Interviewer: The target is dihydrofolate reductase from Kribbella speibonae: MRKLIYGMNVTIDGYIAATGDDIGWSAPSDELFQWWLERELASGLSLYGRKVWEGMSAYWPTGDQQPDATAAQIEFARNWRDTRKVVFSSTIDKVDWNTRLVTGDAIAEITRLRAEDGDPMSIAGATLAAAVMRAGLIDEYQVVTHPVLVGGGTPFFTALDSWVNLDPVERRTFPGGVLLTRYETRR

The starting antibody Fv is: VH: EVKLVESGGGLVKPGGSLKLSCAASGFTVSNEYMSWVRQTPEKRLEWVVSINQEGDTNYLDSVKGRFTVSRDNARNILYLQMTSLRSEDTAMYFCARIRTESSSSGGGMDVWGAGTSVTVSS VL: DVLMTQTPLSLPVSLGDQASISCRSSQTKGYFFLRFTADWFLQKPGQSPKLLIYKTSNRASGVPDRFSGSGSGTDFTLKISRVEAEDLGVYYCFQLFKFPFTFGGGTKLEIK

Predicted structure:
């Protein structure tokens, strides 16, 4: 089994992006960025929706060549190019950097990927994650809450047909009043 | 004591070529993140190309394949070889040093030359 | 490409006034885990640009303390507490974190 993790930067009012796909509120401290780096280094597989793929691929392929890149950013960029990735989209025609494009049934493919043995996989992108969450496939939630209200945008959470009980695993604070909460799905 | 001096600009017809030079003193070009920036007649500033300490290059898309940045470490000179020049390449060309996170102090494009003028006209 | 939008385009002042120039980045998509910062330059007539502020709030060497930079998210501000004649010229904001690196359109600081 490969554990499926859903984790994003989130506003207090439950959004992963403000209106207009604005993520300017989510700039990490060095300590928080180090946590994201360690999470990515531990990942065996990254699952992306279209918008997250477009955002990551617009920056990270050359993220180690930026003049102000820290050692952590350099390591993140190098790892990102090599990490096994799957992008779920019917509108993207080309992918790169160890990425496979899937245009078909995302739930069937993610179910198949969960049955593999290996390091955890992560999912990013609210539309993709909403479908996966409704299918009951998320094994762990990682919510990195920033102290901001944005009043609208792309929600982290989705409507569910019934409650899902969670077991708390970790709480951790970061500079700037940022809070990580980790929950495992109770099965 | 830190100085950059550009040369090699001039008037050239569309499709022509020029090679710009940037002579550095007070620091070693190959140890720095170096760049070319141009200013159009409308006074718009536009980054053109950079070359980092490892020799990695990044180009503005509109010049990619036409412009080549290089260094002569023995003479401490940064070059910009321009080919297939177009009227929209008309600008004052500056070289600039970028201080990086690995530098012991400062940041940003802290040292600029006075520029060399390139005019592409029929 | 990251668009840097400066306002105002022209800022008429009297000497001794406080001046404020704004710059907004278009980075609303695709820059996960980024710390966006802005640099500021002054270009006087007939001269090359001179770095004033780097990484949003750090004054470059030799820049008087009447210049200050601030910002968060995608919004950045350059302030001059008391404008002197040597401060007149065109101010540019600039982003140095994502290729292609981009400048704002400029703000001309001029006497009323």
């Amino acid at each position: 089994m490969r554990k499926l993790i859903y984790g994003m930067n989130v506003t207090i009012d439950g959004y992963i992006a403000a209106t207009g796909d604005d993520i300017g509120w989510s700039a990490p401290s060095d300590e928080l960025f180090q946590w994201w780096l360690e999470r990515e280094l531990a990942s065996g597989l990254s699952l992306y929706g279209r918008k997250v793929w477009e955002g990551m691929s617009a920056y990270w392929p050359t993220g180690d060549q930026q003049p102000d890149a820290t050692a952590a950013q350099i390591e993140f960029a190098r790892n990102w190019r090599d990490t096994r990735k799957v992008v779920f989209s019917s509108t993207i025609d080309k992918v790169d950097w160890n990425t496979r494009l899937v245009t078909g049934d995302a739930i069937a493919e993610i179910t198949r990927l969960r049955a593999e043995d290996g390091d955890p996989m992560s999912i990013a992108g609210a539309t993709l994650a909403a479908a996966v969450m409704r299918a009951g496939l998320i094994d762990e939630y990682q919510v990195v809450t920033h102290p901001v209200l944005v009043g609208g945008g792309t929600p982290f959470f989705t409507a569910l047909d019934s409650w899902v009980n969670l077991d708390p695993v970790e709480r951790r604070t970061f500079p700037g009043g940022v809070l990580l909460t980790r929950y495992e799905t109770r099965r | 004591e830190v100085k950059l001096v550009e040369s090699g600009g001039g008037l050239v017809k569309p499709g022509g070529s020029l090679k710009l030079s940037c002579a550095a003193s007070g620091f070693t070009v190959s140890n720095e993140y170096m760049s070319w920036v141009r200013q159009t007649p409308e006074k718009r500033l536009e980054w053109v190309v950079s070359i980092n300490q490892e020799g990695d290059t990044n180009y503005l898309d509109s010049v990619k394949g036409r412009f080549t940045v290089s260094r002569d470490n023995a003479r401490n000179i940064l070059y910009l070889q321009m080919t297939s020049l177009r009227s929209e390449d008309t600008a004052m060309y500056f070289c600039a040093r970028i201080r990086t996170e690995s530098s012991s102090s400062g940041g940003g494009m802290d040292v600029w030359g006075a520029g060399t003028s390139v005019t592409v006209s029929s | 490409d990251v668009l840097m939008t400066q306002t105002p385009l022209s800022l008429p002042v009297s000497l001794g006034d406080q001046a404020s120039i704004s710059c907004r980045s278009s980075q609303t998509k695709g820059y996960f885990f980024l710390r966006f910062t802005a640099d500021w330059f002054l270009q006087k007539p007939g001269q090359s640009p001179k770095l004033l502020i780097y990484k949003t709030s750090n004054r470059a060497s030799g820049v008087p303390d009447r210049f200050s930079g601030s910002g968060s998210g995608t919004d950045f501000t350059l302030k001059i507490s008391r404008v002197e004649a040597e401060d007149l010229g065109v101010y540019y904001c600039f982003q140095l974190f994502k290729f292609p690196f981009t400048f704002g359109g400029g703000t001309k600081l001029e006497i009323k």

How does it sit?

Designer: LC CDR1 lays aromatic side chains against target F33, W36, M56 and F76, while both chains surround the target's Q65–D68 loop. HC and LC mark the binder's heavy and light chains, each numbered sequentially. All structures and outcomes here are computed, with no binding measured.

Interviewer: What does HC Y33V + LC F101K do?

Designer: It is predicted to weaken binding greatly. Both original rings rest on target P67, and HC Y33 hydrogen-bonds to the Q65 backbone. Without them, no reliable pose emerges.

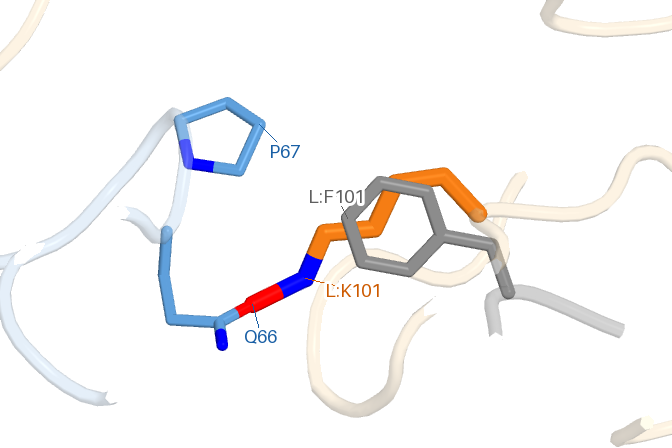
LC F101K near target Q66 and P67, with the old side chain gray, the new orange and target residues blue. The close-ups each come from a single predicted structure, whose polar contacts are dashed; a bond that most other predictions lack is treated as absent in the text.

Interviewer: And LC Y31P + LC L96S?

Designer: This is computed to be favorable and becomes the running best. Proline packs against target Y59, which tyrosine only grazed, and may stiffen the loop. Serine loosens the contact with P67, while LC R35 gains P28. Either substitution could be responsible.

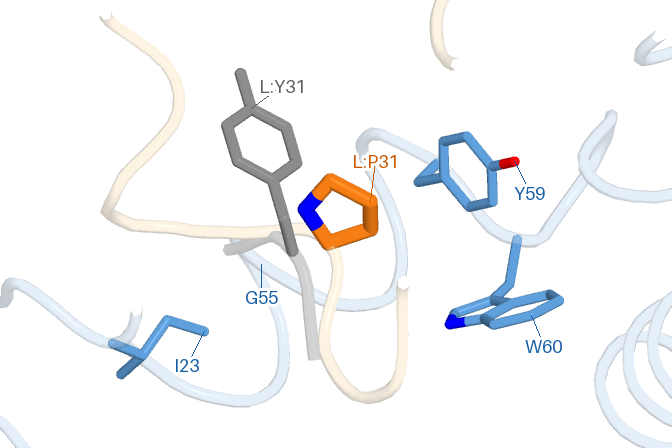
LC Y31P near target I23, Y59 and W60.

Interviewer: What about LC K29Q + LC K55A?

Designer: That trial is inferior by the score. Glutamine keeps target D21 and adds I23, but alanine loses D68, and LC R35 loses its salt bridge to D30. Removing two positive charges beside aspartates may hurt.

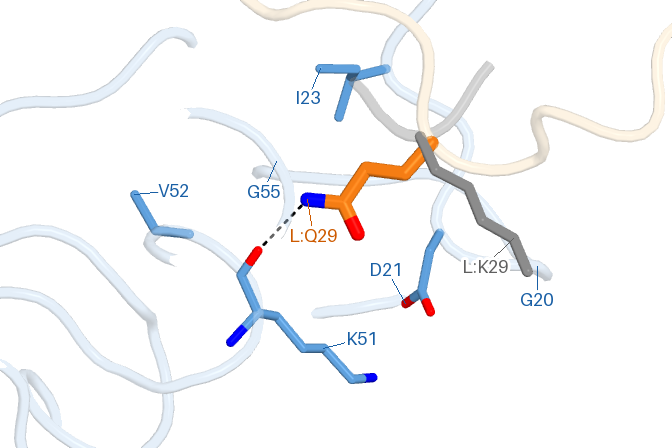
LC K29Q near target D21 and I23.

Interviewer: How does HC D56T + LC L34I fare?

Designer: Predicted binding is essentially unchanged, so the running best stays. Threonine gives up target Q65, while isoleucine keeps Y59 and adds Q73. The LC R35 salt bridge disappears here too, suggesting it is dispensable.

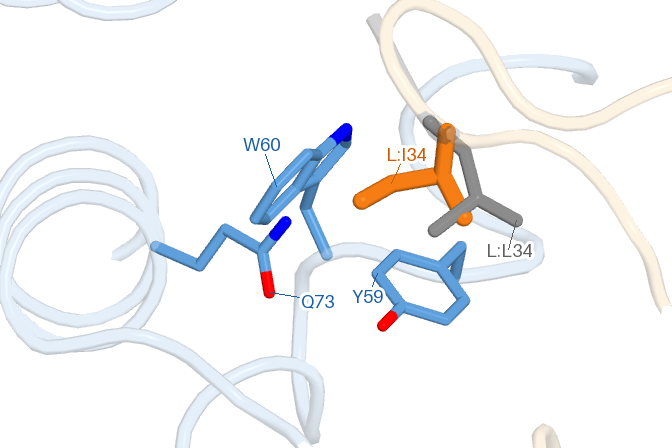
LC L34I near target Y59 and Q73.

Interviewer: And HC N58K + LC F32L?

Designer: The pair is expected to reduce affinity. Lysine trades a hydrogen bond with target Q65 for packing on T62. Leucine keeps M56 and reaches M8, but loses I23, V52 and a backbone hydrogen bond to W60. Both sites plausibly contribute.

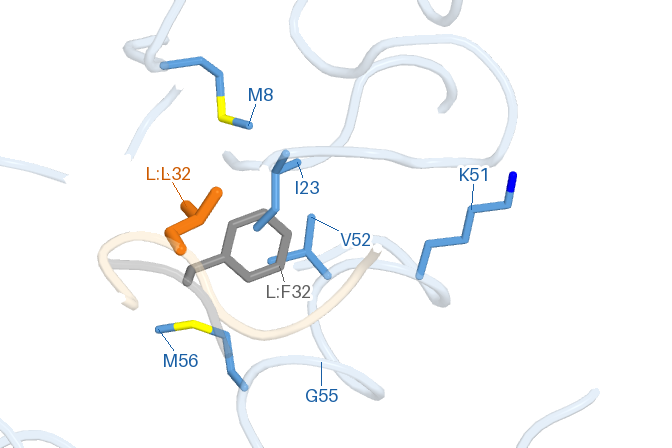
LC F32L near target M8, I23, V52 and M56.

Interviewer: What comes of LC L34Y + LC F99L?

Designer: It is computed to be strongly unfavorable, with no dependable pose. LC L34 had packed on target Y59, and LC F99 on Q65 and Q66. Tyrosine may crowd the first site, or leucine underfill the second.

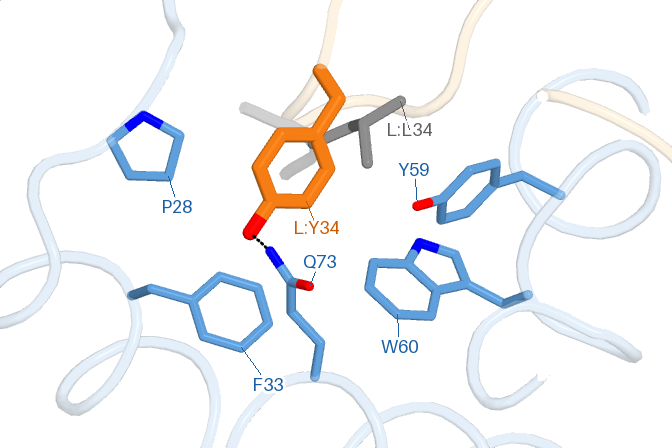
LC L34Y near target Y59, W60 and Q73.

Interviewer: And LC R35Y + LC S96G?

Designer: By the score, this is far inferior. Tyrosine meets target A27 instead of P28 and D30, and glycine, like serine, only brushes the target. Neighboring LC F97 and LC K98 lose contacts with Y59, perhaps because glycine loosens their loop.

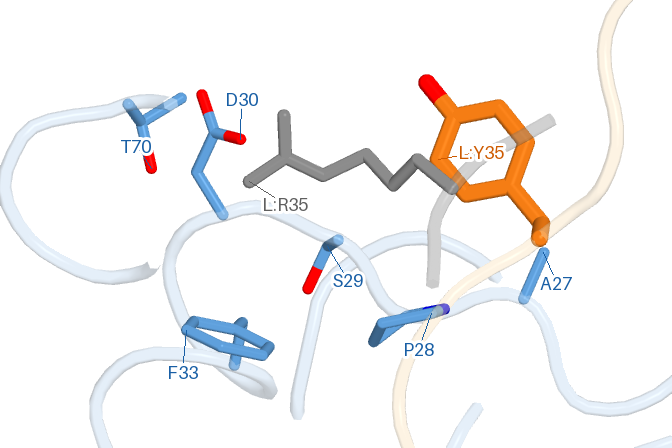
LC R35Y near target A27, P28 and D30.

Interviewer: How about HC Y33V + LC F97W?

Designer: This is predicted to weaken binding. Valine keeps target P67 but loses the Q65 hydrogen bond, and the backbone bond from LC 97 to Y59 also goes. A pose survives with this valine, which casts suspicion on LC F101K earlier.

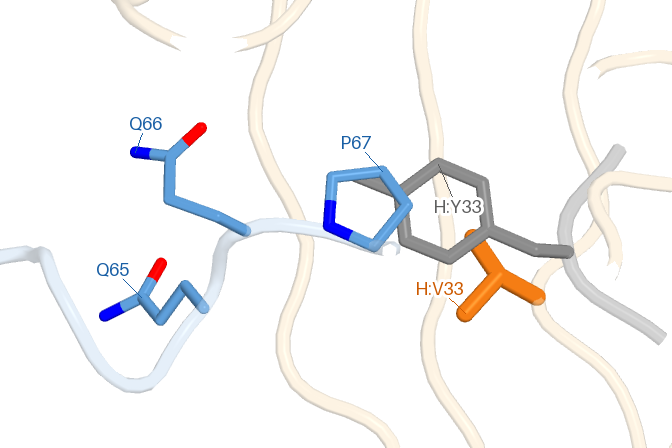
HC Y33V near target Q65 and P67.

Interviewer: What does LC K29S + LC F101T give?

Designer: Affinity is expected to drop sharply, and no trustworthy pose remains. The original residues touched target D21 and P67, respectively. Again the pose fails when LC 101 loses its ring, suggesting that P67 needs this cover.

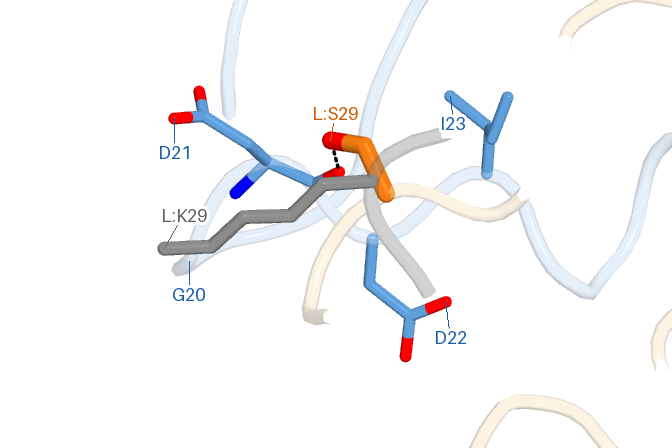
LC K29S near target D21 and I23.

Interviewer: And HC Y33F + LC T28K?

Designer: These are computed to be unfavorable. Phenylalanine keeps target P67 but lacks the hydroxyl to bond with Q65. Lysine loses threonine's packing on D22 and its backbone hydrogen bond with I23.

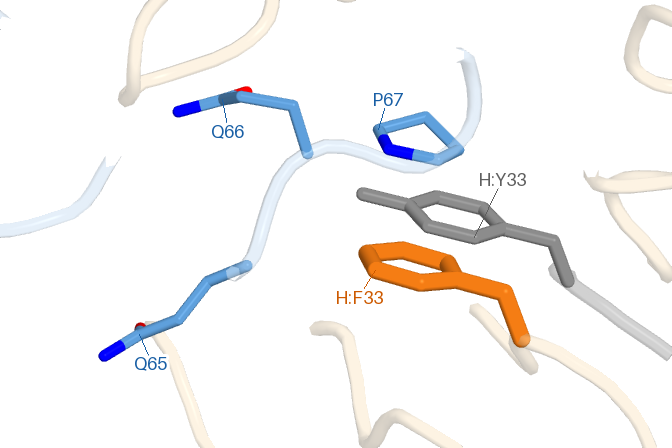
HC Y33F near target Q65 and P67.

Interviewer: What about LC K29A + LC R35K?

Designer: It is inferior to the running best by the score. Alanine loses target D21, and lysine settles on A27 without arginine's salt bridge. LC F97 and LC K98 again lose contacts with Y59.

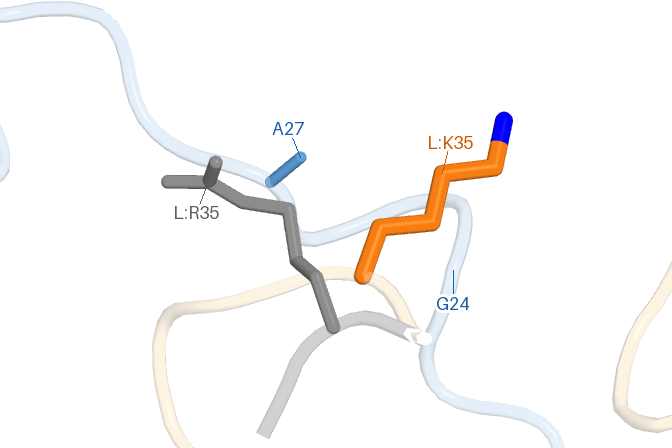
LC R35K near target G24 and A27, with the old binder laid onto the new pose.

Interviewer: And LC K29A + LC F101W?

Designer: This is predicted to strengthen binding and becomes the running best. Alanine moves from target D21 to I23. Tryptophan keeps P67 and adds a hydrogen bond to Q66, something phenylalanine's ring cannot provide. It is the likelier contributor, since the same alanine accompanied a loss before.

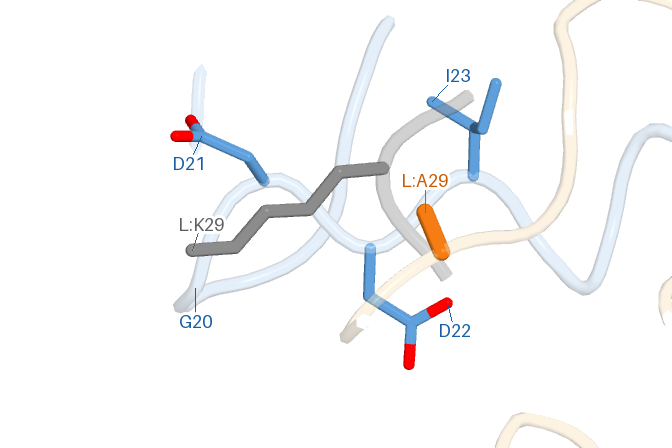
LC K29A near target D21 and I23.

Interviewer: What happens with HC S102Q + LC F33G?

Designer: The pair is expected to enhance affinity greatly, making it the running best. Glutamine reaches target I74, where serine had no stable contact. Glycine gives up the hydrophobic pocket of target F33, W36, M56, W60 and F76, but neighboring LC F32 now fills it. Glycine's flexibility may let the loop seat better. HC E101 also escapes a close approach to the like charge of D68.

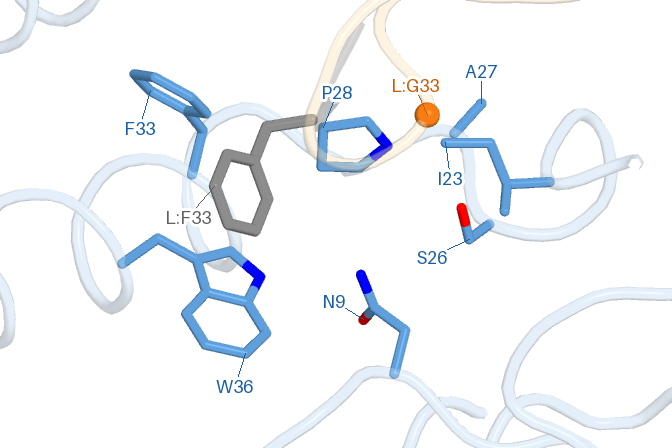
LC F33G near target I23, P28, F33 and W36.

Interviewer: And HC Q102V + LC F32Y?

Designer: The score is about level, so neither is kept. Valine retains target I74 and adds T70 and A71, while tyrosine fills the same pocket as phenylalanine. Extra contacts bring no evident gain.

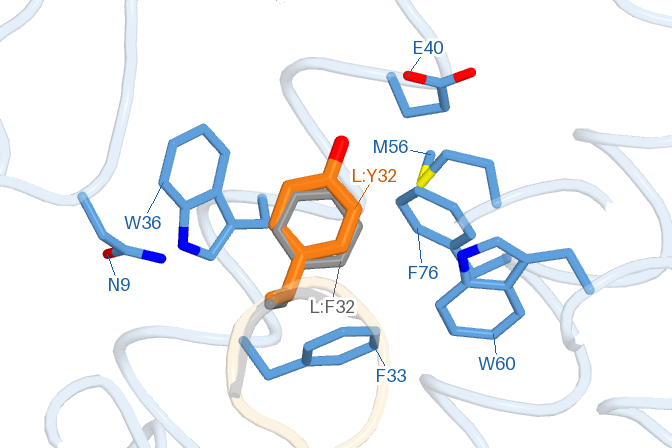
LC F32Y near target F33, W36, M56, W60 and F76.

Interviewer: How does HC Y33T + HC R99K compare?

Designer: It is computed to be roughly neutral and is not kept. Threonine loses target Q65 and P67, and lysine skims P67 as arginine did. LC F99 picks up Q65, perhaps compensating. HC Y33 therefore seems replaceable in this design.

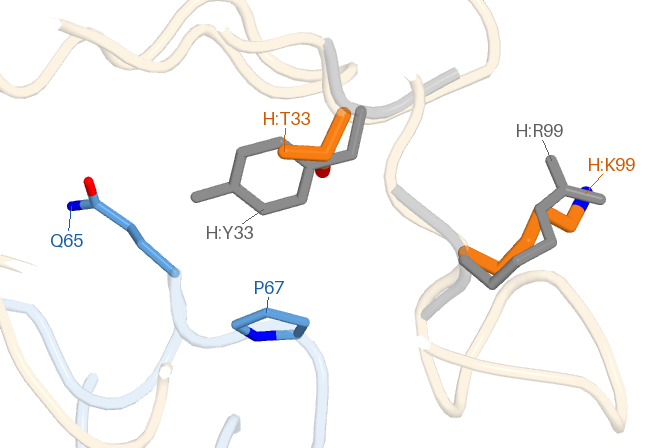
HC Y33T + HC R99K near target Q65 and P67.

Interviewer: And LC G33F + LC S96N?

Designer: Binding is predicted to weaken substantially. The restored ring returns to the pocket, and asparagine only grazes target P67, where serine now packs. HC Q102 loses I74, and HC E101 loses its backbone bond to P67. This fits a preference for glycine at LC 33, though asparagine may share the blame.

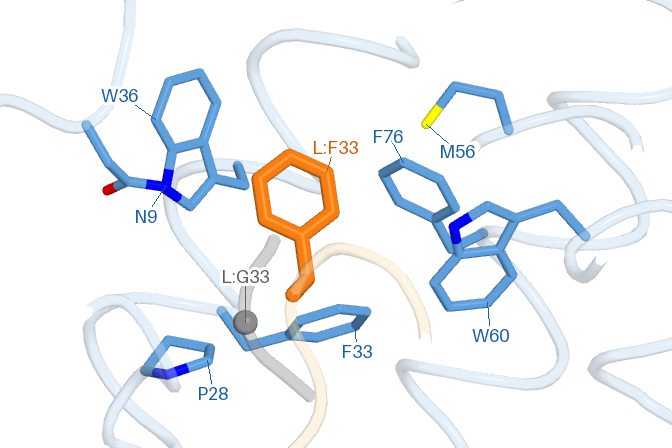
LC G33F near target F33, W36, M56 and F76.

Interviewer: Which design comes out best overall?

Designer: The one carrying HC S102Q + LC K29A + LC Y31P + LC F33G + LC L96S + LC F101W, far superior to the start by the score, with a confidently modelled interface.

Its sequence is: VH: EVKLVESGGGLVKPGGSLKLSCAASGFTVSNEYMSWVRQTPEKRLEWVVSINQEGDTNYLDSVKGRFTVSRDNARNILYLQMTSLRSEDTAMYFCARIRTEQSSSGGGMDVWGAGTSVTVSS VL: DVLMTQTPLSLPVSLGDQASISCRSSQTAGPFGLRFTADWFLQKPGQSPKLLIYKTSNRASGVPDRFSGSGSGTDFTLKISRVEAEDLGVYYCFQSFKFPWTFGGGTKLEIK

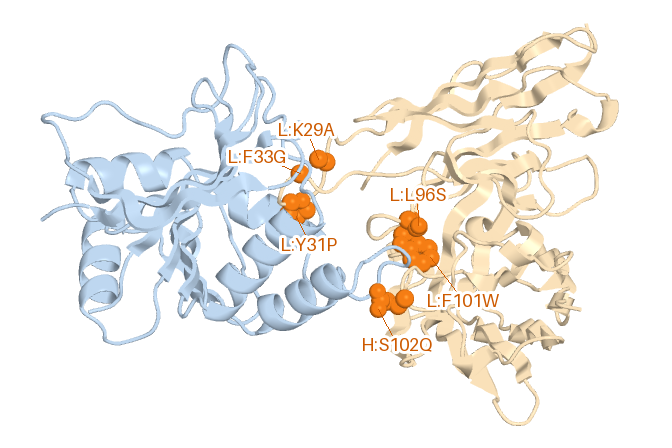
The whole final complex, with the target pale blue, the binder pale orange and changed side chains as orange spheres.

Interviewer: What does this target want from a binder?

Designer: The predictions favor an aromatic ring at LC 32 in the pocket around target F33, W36 and F76, flanked by proline at LC 31 and glycine at LC 33. At target Q66 and P67 they favor an aromatic LC 101, preferably tryptophan. Supporting contacts come from HC N58 hydrogen-bonding to Q65, LC F99 on Q66, leucine or isoleucine at LC 34, and glutamine or valine at HC 102 against I74.

They disfavor lysine or threonine at LC 101, tyrosine at LC 34 or 35, and replacing LC S96 with glycine or asparagine. Because substitutions come in pairs, each single-position preference remains an inference.